A glutamine on one of the target's strands was the most distinctive residue of this site: in the starting model, it hydrogen-bonded to the binder's backbone where a helix ran out into a loop. The target was a Pseudomonadota protein containing a putative pyridoxamine 5'-phosphate oxidase domain, and its partner was a 77-residue minibinder. All structures and binding effects described here were computed, and none were measured.

Target sequence: MDDLPAPPLGPEQAALLARRVSIMVASRDAQLRPHLMRALACRLSADRRVVTVLLPLRAAAQVLDDLRANRRVAMVCSEPTTNRTLQLKSDDAQVLGADAGDAAQAARHLEDFAAEIGELGLPAQVAQTVLAADDGIAAVRFTVREAFEQTPGLRAGKRLGSPG

Starting binder: GRAEKIQIFVDELGDGFELDALEELDPETADEIIVFFLLQALRAFAGDPPLDRFRKKNPGLDFDPNMSPEDFAEYLD

Predicted structure:
Amino acid sequence: MDDLPAPPLGPEQAALLARRVSIMVASRDAQLRPHLMRALACRLSADRRVVTVLLPLRAAAQVLDDLRANRRVAMVCSEPTTNRTLQLKSDDAQVLGADAGDAAQAARHLEDFAAEIGELGLPAQVAQTVLAADDGIAAVRFTVREAFEQTPGLRAGKRLGSPG
Amino acid sequence: GRAEKIQIFVDELGDGFELDALEELDPETADEIIVFFLLQALRAFAGDPPLDRFRKKNPGLDFDPNMSPEDFAEYLD
């Protein structure tokens, strides 16, 4: 039985991804023009290797097209009240249709995110504005190839996990 | 100034920004959200070729995607 390398994410990073985080997904086209979409929710597999991130289907159309063309994805999760921030990168992104439960997961995350920014004094309608999901959901699945600490401070920019 | 810097970042990094959706909010709230979104966009591309492309096109901006939100707000001013 071949041993797999340790996943880049430890339990601390897995816990952060499950919190009430801001989630941004980044892609690029063939001319390296950047495209971005705020995600509706994300989840991490039990072995901490695979992320599934949920995107608004029509609003994310350009990001989804980029990922279909080149499969390169970055994702940043940040907890607004603490500025804890994690960047993930991959080269195997796969665009999928929504699974059962994805809409419920997105709705739960919207409630959670509204509560999170409410602790900063922001009105709940900010969450409604930035996490509107009124035209369907696409899922993007990727294996975490690299992870970087981006929490401001001395460790910002540090690669996480075992060296490649 | 600040408005010009923000517009450059939005033009280059925020092609999918829905700034019109933020216009219904008071100006100070909308500004805080835009600053946060821009920093998250820079963080998402940190270490990747699209950010290198952006830096080459805009050498005078000299920013660090690892800034705290407070430092980034000060950088914009």
């Amino acid at each position: 039985m071949d041993d797999l390398p340790a996943p880049p994410l430890g339990p601390e990073q897995a816990a952060l991804l499950a919190r009430r985080v801001s989630i941004m997904v980044a892609s690029r086209d063939a001319q390296l023009r950047p495209h971005l979409m705020r995600a509706l929710a994300c989840r991490l597999s039990a072995d901490r290797r695979v992320v599934t991130v949920l995107l608004p289907l029509r609003a994310a159309a350009q990001v989804l097209d980029d990922l279909r063309a080149n499969r390169r994805v970055a994702m940043v999760c940040s907890e607004p009240t603490t500025n804890r921030t994690l960047q993930l990168k991959s080269d195997d992104a796969q665009v999928l249709g929504a699974d059962a439960g994805d809409a419920a997961q997105a709705a739960r995350h919207l409630e959670d995110f509204a509560a999170e920014i409410g602790e900063l004094g922001l009105p709940a309608q900010v969450a409604q504005t930035v996490l509107a999901a009124d035209d369907g959901i696409a899922a993007v699945r990727f294996t975490v190839r690299e992870a970087f600490e981006q929490t401001p401070g001395l460790r910002a920019g540090k690669r996480l996990g075992s060296p490649g | 100034g600040r408005a010009e810097k923000i517009q450059i970042f939005v033009d280059e990094l925020g092609d999918g920004f829905e700034l019109d959706a933020l216009e219904e909010l008071d100006p100070e709230t909308a500004d805080e959200i835009i600053v946060f979104f821009l920093l998250q966009a820079l963080r998402a591309f940190a270490g990747d070729p699209p950010l290198d492309r952006f830096r080459k096109k805009n050498p005078g901006l000299d920013f660090d995607p690892n800034m705290s939100p407070e430092d980034f707000a000060e950088y914009l001013d």

Every mutation was in the binder, and each variant was compared with the incumbent, meaning the best design up to that point.

## Variant 1: R53K

R53K, in helix 4, was predicted to be harmless. The binder's Arg53 had hydrogen-bonded to the backbone of target Gln31 and rested against target Leu32. Lysine kept the hydrogen bond and the positive charge but lost the leucine contact. That bit of packing apparently mattered little, and the starting design remained the incumbent.

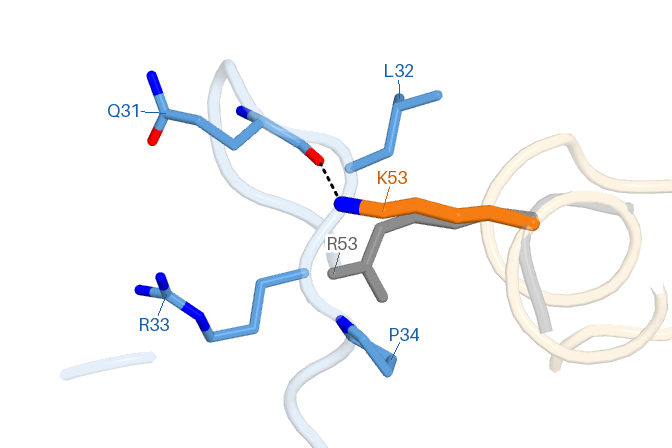
R53K near target Gln31, Leu32, Arg33 and Pro34, with the old side chain in gray, the new one in orange and target residues in blue. Each close-up shows one of several predicted models, with close polar atoms joined by dashes; a bond that most other predictions lack is treated as absent in the text.

## Variant 2: A46K

Predicted affinity decreased with A46K, in the loop after helix 3. Alanine and lysine both made backbone hydrogen bonds to target Gln87 and Lys89, so the differences lay elsewhere. Binder Arg43 lost its packing and backbone hydrogen bond with target Gln150, and binder Arg53 lost its bond to target Gln31. A long, positive side chain may have unsettled a loop that sat beside a target lysine. The mutation was dropped.

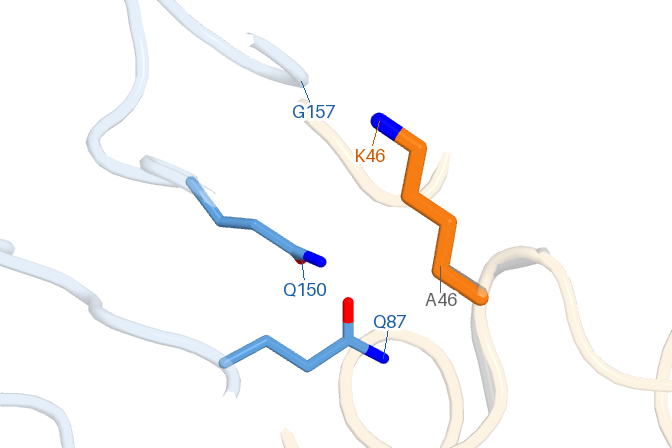
A46K with target Gln87, Gln150 and Gly157.

## Variant 3: N66F

The loop mutation N66F left predicted affinity about where it was. Binder Asn66 had touched target Ala156, whereas the phenylalanine also reached Gln150 and Gly157. Elsewhere, binder Leu25 picked up target Val126. A ring laid against a partly polar surface may bury too little nonpolar area to help, and Asn66 stayed.

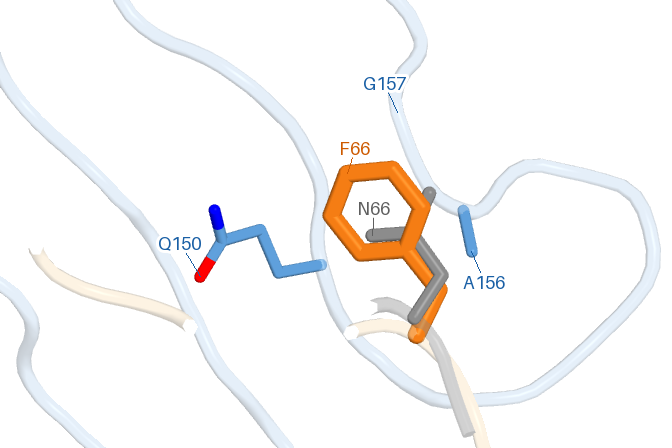
N66F beside target Gln150, Ala156 and Gly157.

## Variant 4: A44F

A44F, in helix 3, came out far behind in the prediction. Binder Ala44 had sat against target Val76 while its backbone hydrogen-bonded to target Gln87. With phenylalanine, the binder could not be placed reliably, so there were no trustworthy new contacts to interpret. The likely explanation was that a space suited to a methyl group could not take an aromatic ring.

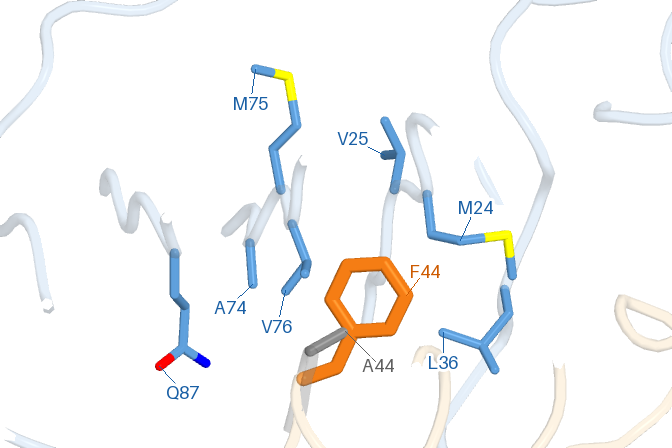
A44F with target Met24, Val25, Leu36, Ala74, Met75, Val76 and Gln87.

## Variant 5: A44E

At the same position, A44E underperformed badly in silico. Glutamate kept alanine's contacts, extended to target Met24, Val25, Ala26, Leu36 and Met75, and hydrogen-bonded to the backbone of target Val76. Binder Glu24 and Gln40 also gained hydrogen bonds, to target Gln125 and Ser22 respectively.

The side chains around the new glutamate were nonpolar, however. Stripping water from a carboxylate is expensive, and the added contacts probably could not repay that cost or the crowding.

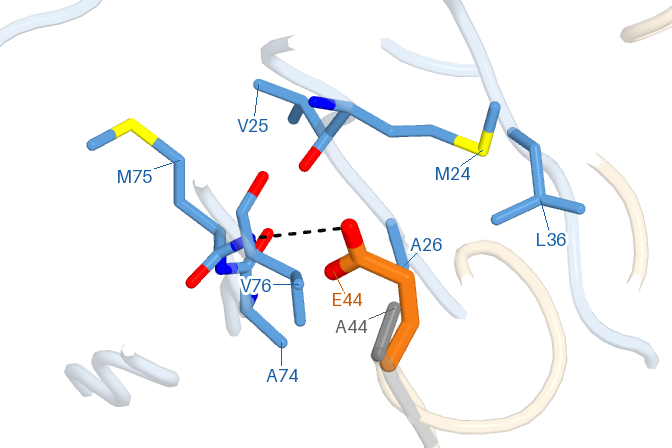
A44E among target Met24, Val25, Ala26, Leu36, Ala74, Met75 and Val76.

## Variant 6: A44M

A44M was predicted to be very harmful. Methionine reached much the same target residues as glutamate, plus Ala74, and kept the backbone bond to Gln87. Around it, binder Ala41 lost target Leu36, binder Arg43 lost target Val76, and binder Ala46 lost its bond to Gln87. Gains elsewhere, including a salt bridge from binder Glu18 to target Arg38, did not compensate.

Since a flexible, nonpolar side chain also fared poorly, size looked like the common problem at this position. The incumbent kept Ala44.

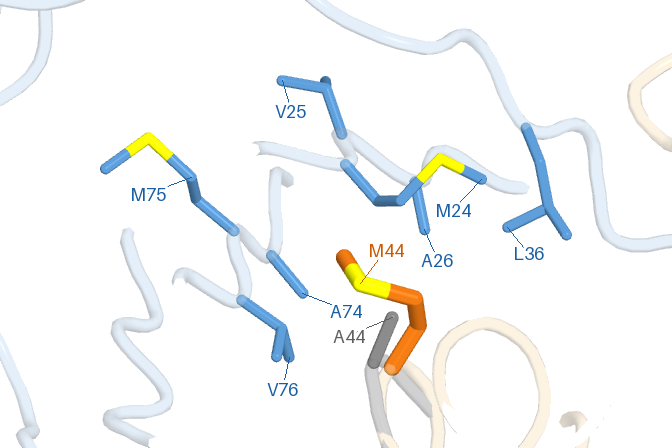
A44M among target Met24, Val25, Ala26, Leu36, Ala74, Met75 and Val76.

## Variant 7: A46Q

With A46Q, the prediction was essentially unchanged. Glutamine preserved the loop's backbone bonds to target Gln87 and Lys89. Binder Leu25 gained target Val126, while binder Asp48 and Arg53 lost their packing against target Lys89 and Leu32 respectively. The loop evidently had room for a longer side chain, which suggested that lysine's trouble had been its charge more than its length. The mutation was not kept.

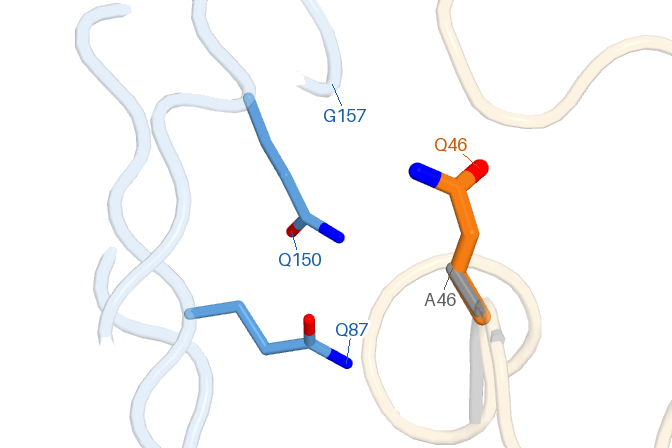
A46Q with target Gln87, Gln150 and Gly157.

## Variant 8: R43E

R43E, a charge reversal in helix 3, finished level with the incumbent in silico. Binder Arg43 had lain against target Val76 and Gln150, hydrogen-bonded to Thr85, and made backbone bonds to Gln87 and Gln150. Glutamate retained only the backbone bond to Gln87. Meanwhile, binder Gln40 gained packing and hydrogen bonds with target Ser22. Either those gains offset the losses or the arginine contributed less than its contacts implied. Arg43 stayed.

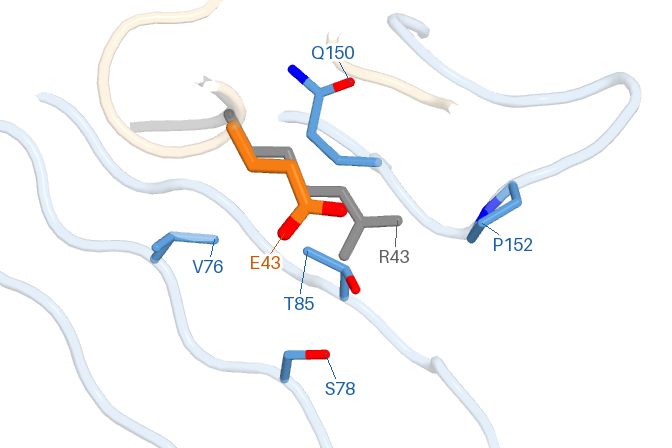
R43E near target Val76, Ser78, Thr85, Gln150 and Pro152.

## Variant 9: A44S

A44S was harmless in the prediction. Serine held the backbone bond to target Gln87 but lacked alanine's contact with Val76, and binder Arg53 gained a contact with target Arg33. Serine is polar yet only a little larger than alanine, so this result supported the idea that position 44 chiefly needed to be small. The starting design was still the incumbent.

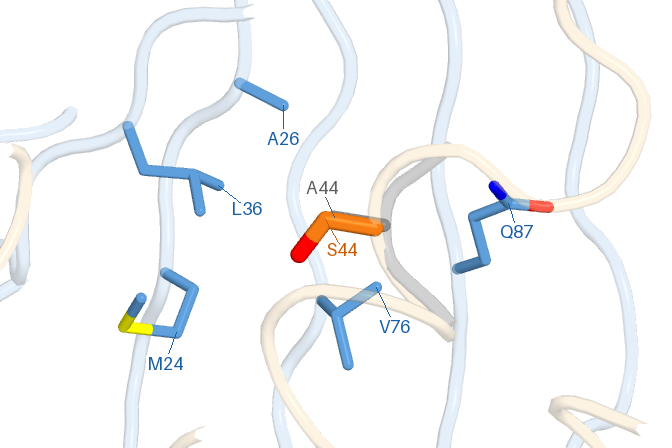
A44S with target Met24, Ala26, Leu36, Val76 and Gln87.

## Variant 10: L13F

Predicted affinity increased with L13F, in helix 1. Binder Leu13 had touched only target Pro34, while phenylalanine spanned both Pro34 and Leu36. Binder Glu12 also settled against Pro34, and binder Pro50 against target Leu32. Proline rings and leucine side chains are good partners for an aromatic face, so the larger residue probably covered this nonpolar stretch of strand more fully. This variant became the incumbent.

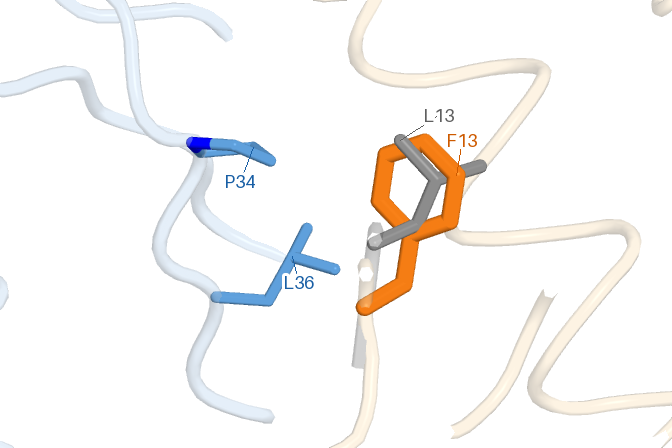
L13F against target Pro34 and Leu36.

## Variant 11: F36R

Added to L13F, the helix 3 mutation F36R came out ahead in the prediction. Binder Phe36 had leaned on target Ser22, whereas arginine only grazed target Pro80, Asn83 and Leu120. Binder Leu25, Thr29 and Gln40 gained contacts with target Gln125, Pro123 and Met24 respectively. Binder Arg43 lost its hydrogen bond to target Thr85, and binder Pro50 lost target Pro34.

These contacts did not clearly explain the result, though arginine may have suited a partly exposed, polar spot better than a ring did. F36R was carried forward.

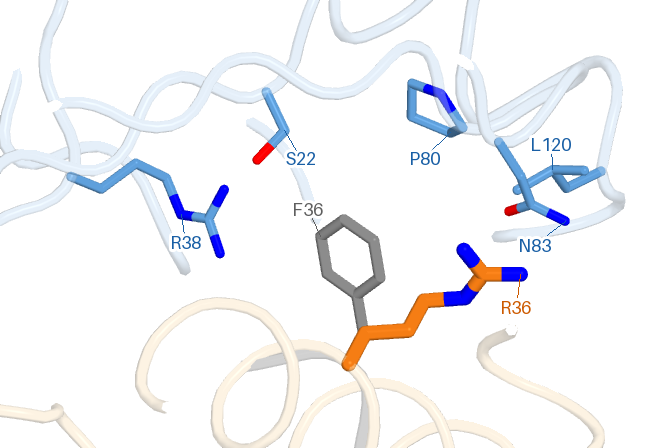
F36R with target Ser22, Arg38, Pro80, Asn83 and Leu120.

## Variant 12: I33M

I33M, also in helix 3, outperformed the incumbent in silico. Isoleucine and methionine both contacted target Val126. The visible change was in helix 2, where binder Phe17 now nestled against target Met37, Ala59 and Val130. Replacing a beta-branched side chain with a flexible one may have let the neighboring helix seat more closely, making the benefit indirect. The incumbent now carried L13F, F36R and I33M.

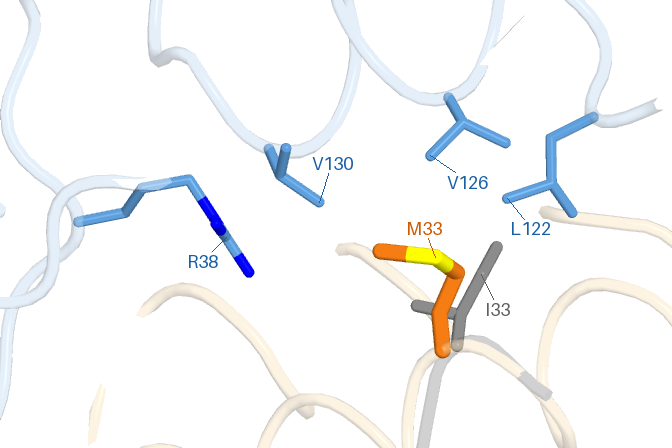
I33M near target Arg38, Leu122, Val126 and Val130.

## Variant 13: F13E

F13E caused a large decrease in predicted affinity. Where binder Phe13 had covered target Pro34 and Leu36, glutamate found no lasting partner. Binder Glu12 also lost Pro34, and binder Phe17 lost target Met37 and Val130, although binder Ala44 and Pro50 regained target Val76 and Pro34 respectively. A carboxylate presumably preferred water to this nonpolar patch, loosening the nearby packing as well. Phe13 was retained.

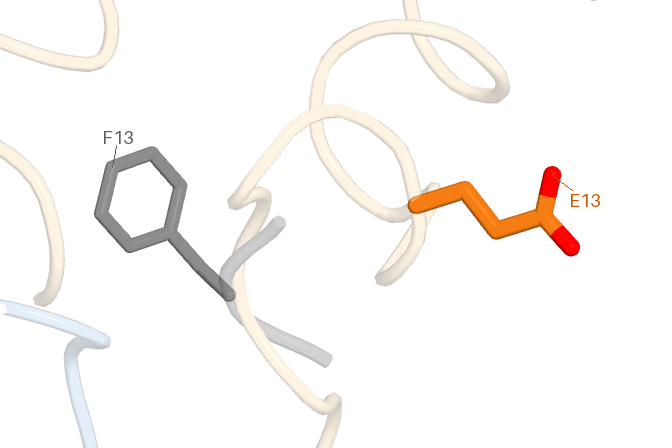
F13E, with the old binder laid onto the new pose and no target residue close enough to be drawn.

## Variant 14: E32I

In helix 3, E32I made no appreciable difference to predicted affinity. Binder Glu32 had touched target Leu122, and isoleucine did the same without adding a partner. The methylene groups of glutamate may already have supplied what packing this spot offered, so the incumbent stood.

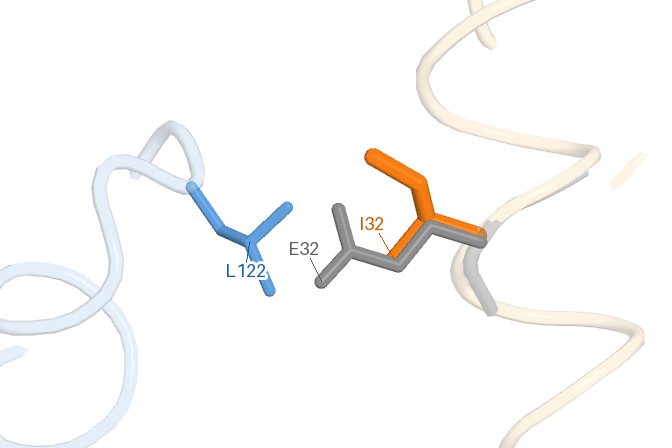
E32I beside target Leu122.

## Variant 15: R53Q

R53Q came out about even in the prediction. In the incumbent, binder Arg53 hydrogen-bonded to the backbones of target Gln31 and Leu32 and lay against Leu32. Glutamine kept only the packing. Lysine had earlier made the opposite trade with equally little effect, so neither interaction seemed essential, perhaps because water readily replaces exposed hydrogen bonds and the packing was light. Arg53 remained.

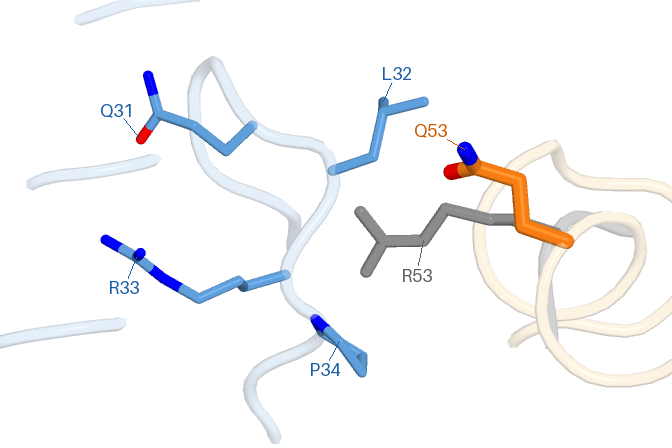
R53Q near target Gln31, Leu32, Arg33 and Pro34.

## Variant 16: R43Q

The R43Q mutation was predicted to be harmless. Glutamine preserved arginine's packing with target Val76 and Gln150 and the backbone bonds to Gln87 and Gln150. It gave up the contact with target Thr85 and a hydrogen bond to Ser78. Together with R43E, this suggested that binder position 43 did not need a positive charge. The incumbent was unchanged.

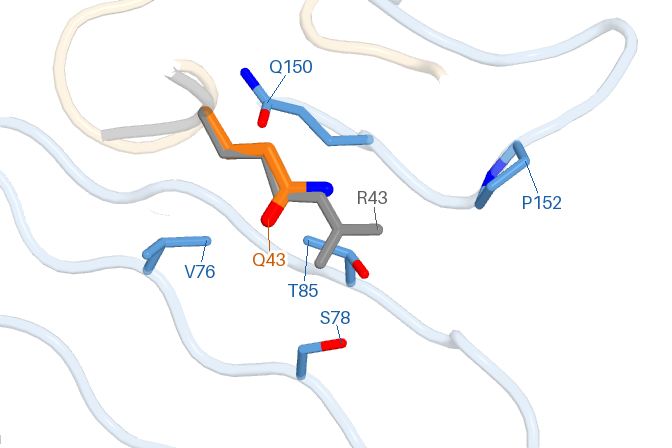
R43Q near target Val76, Ser78, Thr85, Gln150 and Pro152.

## The final design and what the predictions favored

The best design combined L13F, I33M and F36R. It came out far ahead of the start in the prediction, and its interface was modelled with confidence.

Final binder: GRAEKIQIFVDEFGDGFELDALEELDPETADEMIVRFLLQALRAFAGDPPLDRFRKKNPGLDFDPNMSPEDFAEYLD

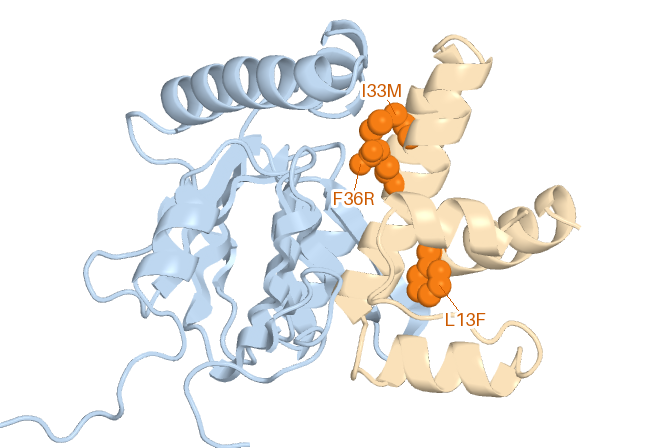
The whole final complex, with the target in pale blue, the binder in pale orange and the side chains that differ from the start as orange spheres.

Much of the modelled interface was nonpolar. Binder Phe13, Phe37, Ala41 and Phe45 covered the target strands around Met24, Pro34 and Leu36, while binder Phe17, Leu25 and Met33 met the target helix running from Gln125 to Val130. On the polar side, the backbone of binder residues 43, 44 and 46 bonded to target Gln87. Binder Asp48 formed salt bridges with target Arg28 and Lys89, as did binder Glu18 with target Arg38. Many of these positions were never mutated, so their roles rested on the models alone.

In the binder, the predictions favored an aromatic ring at position 13, methionine over isoleucine at 33, arginine over phenylalanine at 36, and a small residue, alanine or serine, at 44. Positions 32, 43, 53 and 66 tolerated the replacements tried, even when contacts came or went. The things to avoid, by the same predictions, were glutamate at 13, lysine at 46, and a large side chain at 44, whether charged or nonpolar.